Reading side-chain changes in a minibinder against a putative zinc ribbon protein

This site poses a problem of mixed chemistry. On the target, a putative zinc ribbon domain-containing protein from Bacteroidota, methionines and isoleucines lie beside charged side chains and loops with exposed backbone. A binder has to cover the nonpolar surface while leaving the polar groups either a partner or access to water. Every structure and every effect on binding described here comes from computation rather than measurement.

Target sequence: MEKFCQSCSMPLDSNEIRGTEKDGSKSNEYCIYCYKDGAFTSPNMSMKQMETIVKMQMEKRHIPANIITMAVEALPNLKRWKKNAL

Starting minibinder, 93 residues: SKKELKELVDKVVKAEEDKLIKKEKAAGEEGMSIPGMSLKDQLNMIRDKTKSLIKQFLKKNPKFFKKAKKLHMKGKKSAYEVDMMIMEEMAKQ

The two are predicted to dock like this:
């Protein structure tokens, strides 16, 4: 049951947080802020840019450093940022 | 209860969100836009991430949840002060 956005590591706790496929169905892998209509909302963003956003947002919100570190270190293992074997 | 958890989480998150929006307005838009993501989307993302983190933490720490809720209901701590209390307790993990 613990699903996370494979782009930004957002917990997918509710259907409303889930992104959308082209046919309007809810994504099981991405949140609404990263994925709409079957496509990434920010298709040209690098993993480093996503890391910067996550860290900056959480710091501005006063999230403890140990939790920020866990969120940032999770990014390389997410499907969007993993290099698929080609 | 689920209702009480939702109510406290919503209040705590809104109090800090209001302060964050005020700070971003004061800072202008110099660092608001990271390529491909609007400030609105960034603020919505952190709001939803924070709700999930606090909800999970309070579910796993029911004695702390009861304490924080009681302090807020008695008027001893504002929603913002409860938010900071939660952040401090989360840092101990």
């Amino acid at each position: 049951m613990e699903k996370f956005c494979q782009s930004c590591s957002m917990p997918l706790d509710s259907n409303e947080i889930r992104g959308t496929e082209k046919d309007g169905s809810k994504s099981n892998e991405y949140c609404i802020y990263c994925y709409k209509d079957g496509a990434f909302t920010s298709p040209n963003m690098s993993m480093k840019q996503m890391e910067t956003i996550v860290k900056m947002q959480m710091e501005k919100r006063h999230i403890p450093a140990n939790i920020i570190t866990m969120a940032v270190e999770a990014l390389p293992n997410l499907k969007r940022w993993k290099k698929n074997a080609l | 209860s689920k209702k009480e958890l939702k109510e406290l989480v919503d209040k705590v998150v809104k109090a800090e969100e209001d302060k964050l929006i005020k700070k971003e307005k004061a800072a202008g838009e110099e660092g608001m836009s990271i390529p491909g993501m609007s400030l609105k989307d960034q603020l919505n993302m952190i709001r939803d991430k924070t709700k999930s983190l606090i909800k999970q933490f309070l579910k796993k720490n029911p004695k702390f949840f009861k304490k924080a809720k009681k302090l807020h209901m008695k008027g001893k701590k504002s929603a913002y002060e409860v938010d900071m209390m939660i952040m401090e307790e989360m840092a101990k993990q």

Binder helix 2 runs across the site, meeting target M10, P11 and Y33 in the loops as well as target Q57, M58 and R61 on a helix. Binder helix 1 approaches target K60 and R61, the loop after it reaches target S42 and I53, and helix 4 lies along the stretch from target H62 to I67. Each mutant is made from the running best and compared with it, beginning with the starting design.

1. L53V+D83E leaves predicted binding about unchanged. The shorter valine at binder position 53 still reaches target I67 but loses target I63, which binder T50 now contacts. On helix 4, glutamate keeps the charge of binder D83 but not its salt bridge to target R61. Either those contacts matter little or the new ones nearby compensate. The starting design remains the running best.

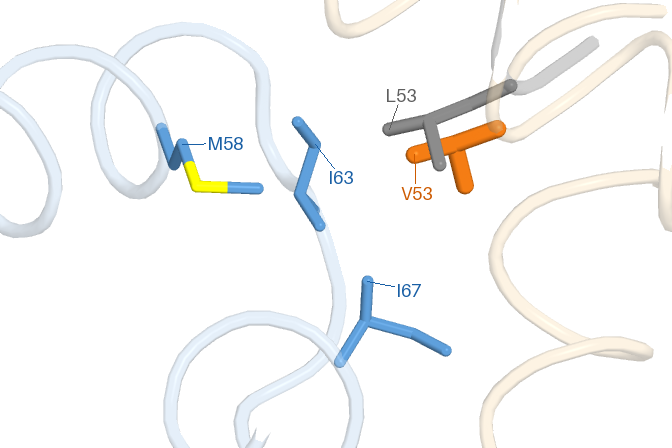
Binder mutation L53V, with the old side chain in gray, the new one in orange, and target M58, I63 and I67 in blue. Here and below, any dashes link polar atoms that lie close in one sampled model; only those that persist from model to model count as bonds in the text.

2. N44I+R47L is strongly disfavored by the calculation and is set aside. Beforehand, binder N44 rests against target Y33, and binder R47 grazes the same ring. The mutant cannot be placed reliably on the target, so it has no contacts to interpret. Polar side chains may suit the surroundings of the tyrosine hydroxyl better than hydrocarbon does, but the two mutations cannot be judged separately.

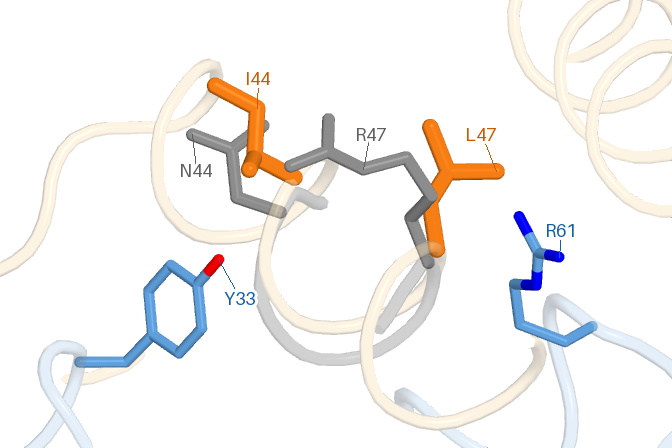
Binder mutations N44I+R47L, with target Y33 and R61.

3. With Q42K, predicted affinity falls sharply. Binder Q42 only brushes target M56 and Q57, and lysine keeps a marginal contact with the latter, while binder M90 loses target I67. These small changes do not explain so large an effect. One possibility is that a positive charge is unwelcome near target K60. Glutamine stays.

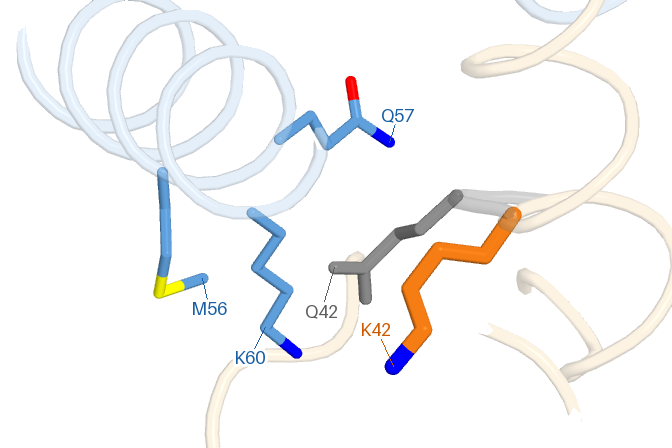
Binder mutation Q42K, with target M56, Q57 and K60.

4. Q42L performs about as well as the running best in silico and is not kept. Leucine settles against target I53, a natural pairing of aliphatic groups, and binder E17 gains a salt bridge to target R61. Against that, binder S52 loses its hydrogen bond to target D13, and binder L53 leaves target I63. Position 42 appears to tolerate a neutral side chain of roughly glutamine's size much better than lysine.

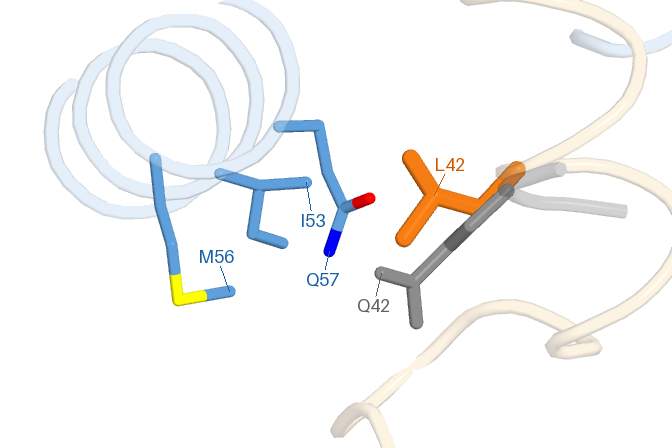
Binder mutation Q42L, with target I53, M56 and Q57.

5. P35G improves predicted binding and becomes the running best. Neither proline nor glycine at this binder loop position does more than skim target M45 and Q49. The gains appear elsewhere: binder I34 meets target Q49, binder L20 meets target R61, and the backbone of binder L43 hydrogen-bonds to that arginine. Proline restricts backbone geometry whereas glycine frees it, so the loop may now let its neighbors seat better.

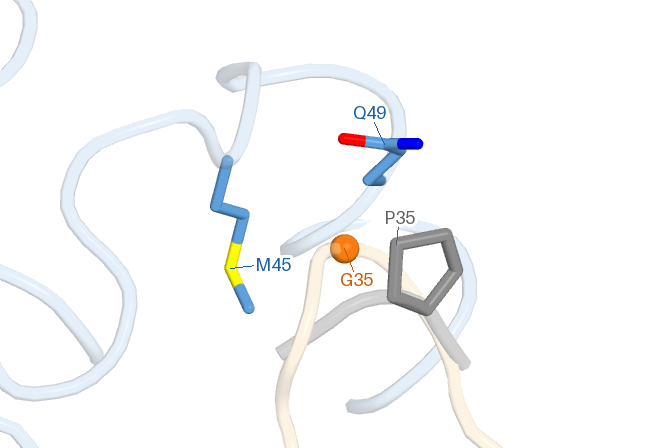
Binder mutation P35G, with target M45 and Q49.

6. K55R makes no appreciable difference to predicted affinity. Binder K55 lies just within reach of target D13, and arginine turns this into a salt bridge, while binder E16 loses a hydrogen bond to target H62. An ion pair at the edge of an interface often yields little, because both partners are already well served by water. Lysine is retained.

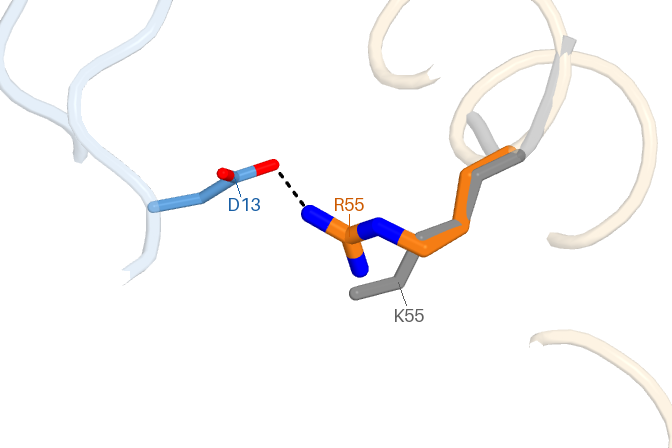
Binder mutation K55R, with target D13.

7. Q42N+Q56G underperforms in silico by a wide margin. In the running best, binder Q42 lies against target I53 and Q57 and hydrogen-bonds to the latter. Asparagine, one methylene shorter, keeps only the isoleucine contact. Binder Q56 has just a faint contact with target E2 to lose, but glycine there could destabilize helix 2. Either mutation may be responsible, and neither is carried forward.

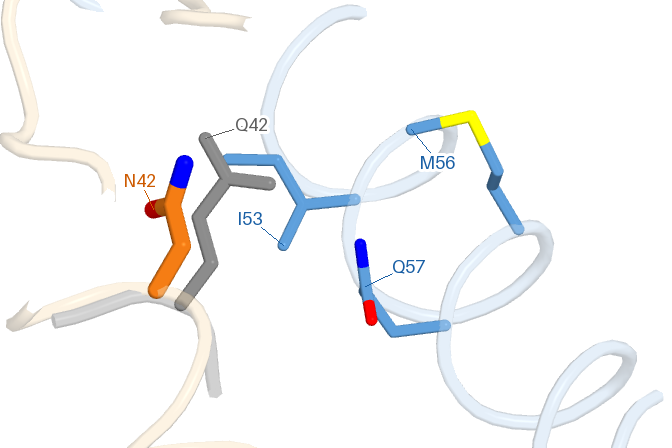
Binder mutation Q42N, with target I53, M56 and Q57.

8. For S52W+Q56R, predicted binding is essentially unchanged. Tryptophan preserves the contact of binder S52 with target P11 and its hydrogen bond to target D13, and it extends to target F4. Binder R56 forms a salt bridge with target E2. The interface grows without a predicted benefit, perhaps because the additions are peripheral, and the running best stands.

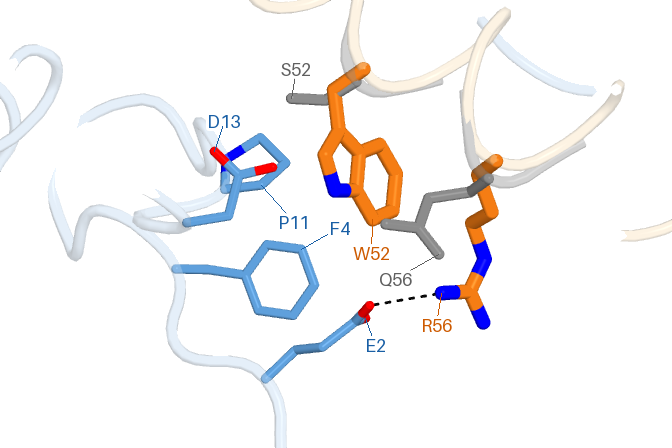
Binder mutations S52W+Q56R, with target E2, F4, P11 and D13.

9. I46R+A91V greatly reduces predicted binding and is dropped. Binder I46 normally nestles among target V54, Q57 and M58, and binder A91 sits against target P64. No dependable arrangement emerges for the mutant complex. Burying a charged guanidinium group in a largely nonpolar patch is a plausible cause, although the bulkier valine may contribute.

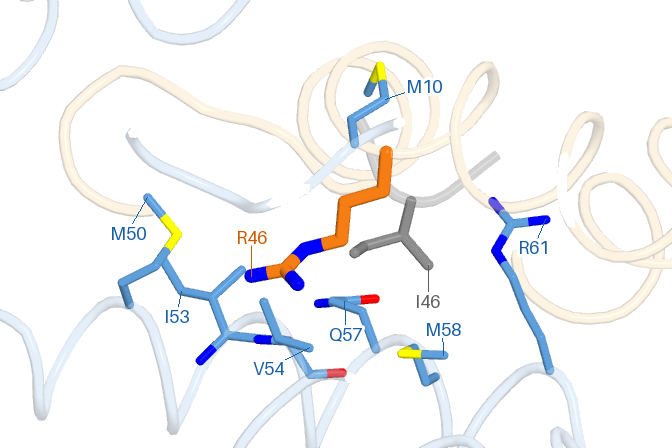
Binder mutation I46R, laid onto the earlier design's pose, with target residues including V54, Q57 and M58.

10. L20P+E24S is heavily disfavored by the calculation. In the running best, binder L20 leans on target K60 and R61, and binder E24 forms a salt bridge with that lysine. The mutant's position on the target is too uncertain to describe. Proline lacks the amide hydrogen that a helix uses and serine cannot form the ion pair, so both could unsettle helix 1 at the interface. Neither is kept.

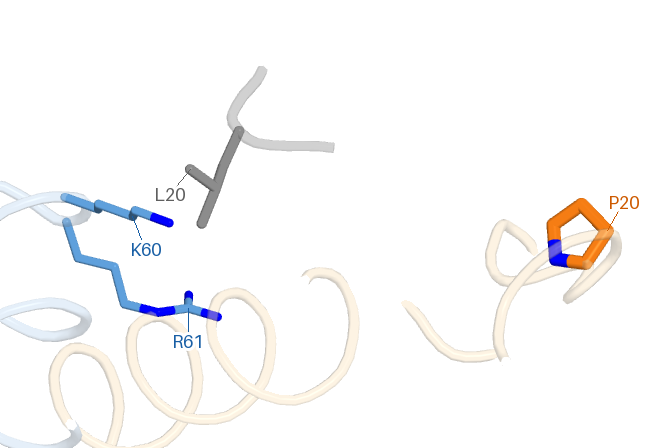
Binder mutation L20P, laid onto the earlier design's pose, with target K60 and R61.

11. With G35P+Q42A, predicted affinity falls. The restored proline has only glancing contact with target Q49 and I53. Alanine at binder position 42 gives up the hydrogen bond to target Q57 and scarcely reaches target I53. Mutant 5 already shows a computed preference for glycine over proline, so the share due to alanine is unclear. The running best keeps G35 and Q42.

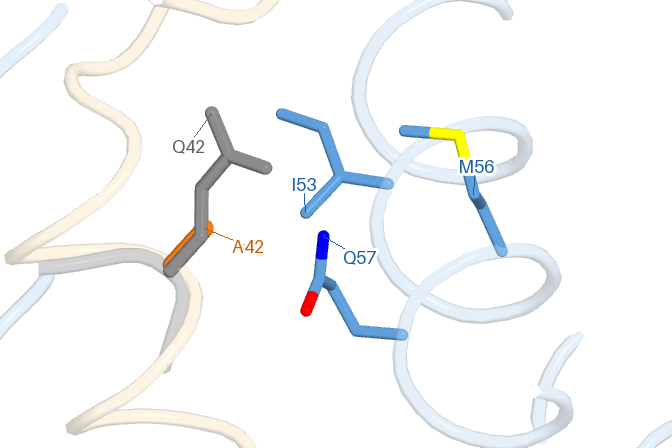
Binder mutation Q42A, with target I53, M56 and Q57.

12. K49W+S52W outperforms the running best in silico, and both mutations are carried forward. Binder K49 hydrogen-bonds to target S9 and touches target M58. Tryptophan trades those hydrogen bonds for broad contact with the target loop from C8 to P11 and with target V54, M58 and A71. Binder W52 lies against target P11 and D13, without serine's hydrogen bond. A large, flat ring suits the mostly nonpolar space around position 49, and the neutral result of mutant 8 hints that W49 matters more, though it is not tested alone.

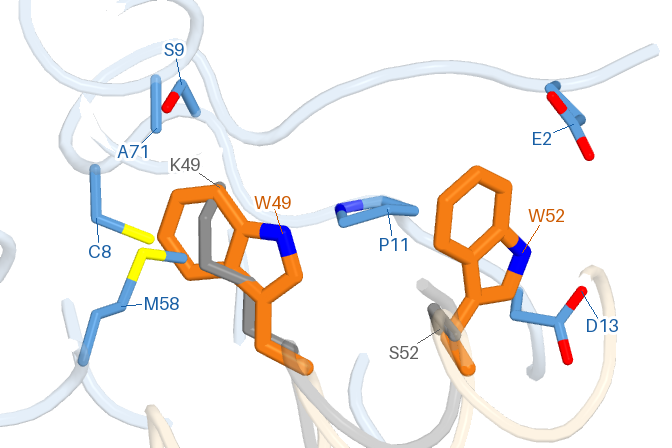
Binder mutations K49W+S52W, with target residues including C8, S9, P11, D13, M58 and A71.

13. M87R+A91V reduces predicted binding and is not adopted. Binder M87 covers target H62 and I63, whereas arginine instead hydrogen-bonds to the backbone of target R61. Valine at binder position 91 makes less contact with target P64 than alanine does, and binder M84 loses target H62. Together the mutations seem to loosen the close fit of helix 4.

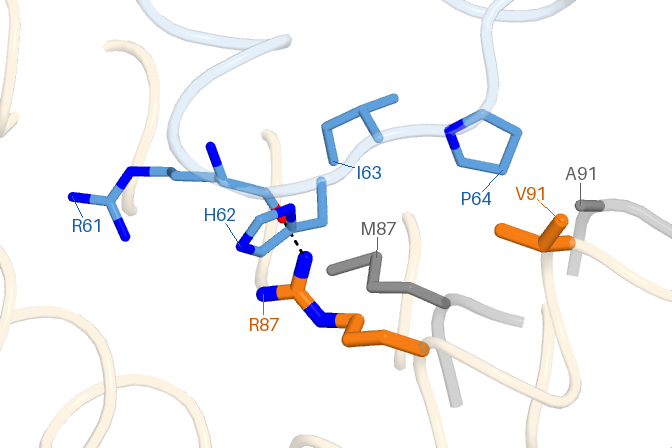
Binder mutations M87R+A91V, with target R61, H62, I63 and P64.

14. E17T+L43R is favored by the calculation and becomes the running best. Binder E17 hardly engages target R61, while threonine hydrogen-bonds to it. Binder R43 loses the backbone hydrogen bond that L43 makes to that arginine and stays at the fringe of the site. Binder M45 gains target M10 and binder R47 gains target R61, although the salt bridges from binder E16 and E24 disappear. The threonine hydroxyl is an attractive explanation, but the gain belongs to the pair.

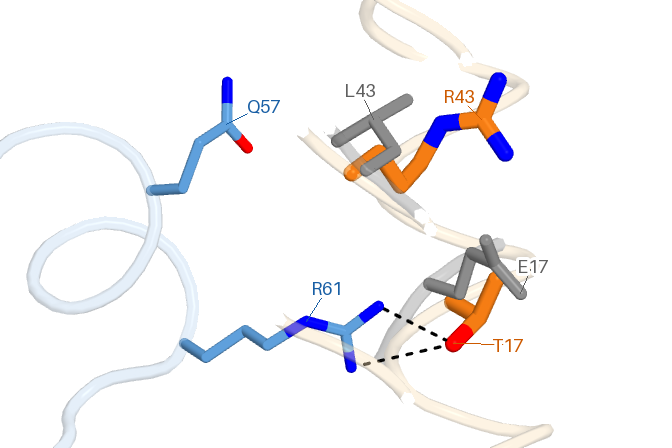
Binder mutations E17T+L43R, with target Q57 and R61.

15. T17I causes a steep fall in predicted affinity. Isoleucine at binder position 17 still touches target R61 but cannot hydrogen-bond to it. The contacts just gained by binder M45 and R47 vanish, and the returning salt bridge between binder E24 and target K60 does not compensate. Both side chains are beta-branched, which points to the hydroxyl or the smaller size of threonine as the useful feature. Threonine stays.

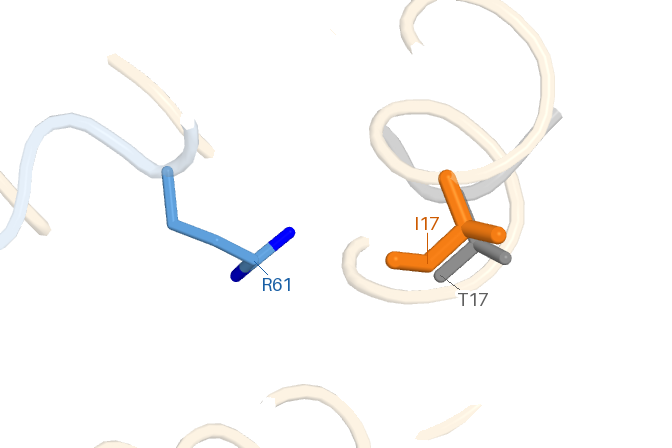
Binder mutation T17I, with target R61.

16. G36Q+W52Y leaves predicted binding about level. Tyrosine reproduces the contacts of binder W52 with target E2, P11 and D13, including the hydrogen bond to the glutamate, suggesting that either ring can serve. Glutamine at binder position 36 loses the backbone hydrogen bond to target S42, possibly offset by new interactions of binder E16 and R43 with target R61. Neither mutation is retained.

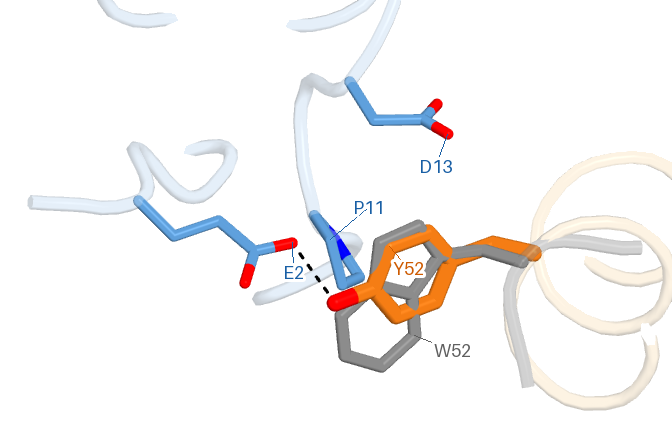
Binder mutation W52Y, with target E2, P11 and D13.

The best design overall is mutant 14, which carries E17T+P35G+L43R+K49W+S52W relative to the start. It far outperforms the starting design in silico, and its interface is predicted with confidence.

Final sequence: SKKELKELVDKVVKAETDKLIKKEKAAGEEGMSIGGMSLKDQRNMIRDWTKWLIKQFLKKNPKFFKKAKKLHMKGKKSAYEVDMMIMEEMAKQ

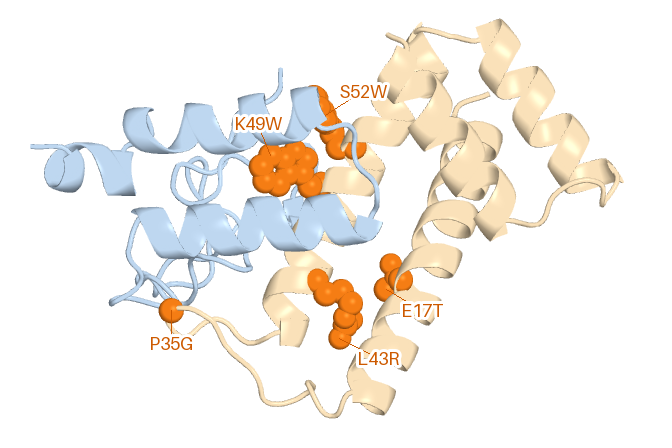
The whole final complex, with the target in pale blue, the binder in pale orange, and side chains that differ from the start as orange spheres.

Against this target, the predictions favor a nonpolar center on binder helix 2. Binder M45 and I46 cover target M10 and M58, tryptophan at position 49 spans the target's loop and helices, and tryptophan or tyrosine at position 52 lies over target P11. On helix 4, they favor keeping binder M87 and the small A91 against target H62 to P64.

Around that center, the calculation prefers well-placed neutral polar groups, with threonine at binder position 17 facing target R61 and glutamine at position 42 facing target Q57, although leucine is tolerated there in the starting design. It also prefers glycine to proline at binder position 35. Added salt bridges at the rim bring no clear predicted gain.

The clearest things to avoid in the binder are lysine at position 42 and isoleucine at position 17. With less certainty, because the mutations come in pairs, the predictions also argue against arginine at 46 or 87, valine at 91, a shortened side chain at 42, aliphatic replacements at 44 and 47, and helix breakers at 20 or 56.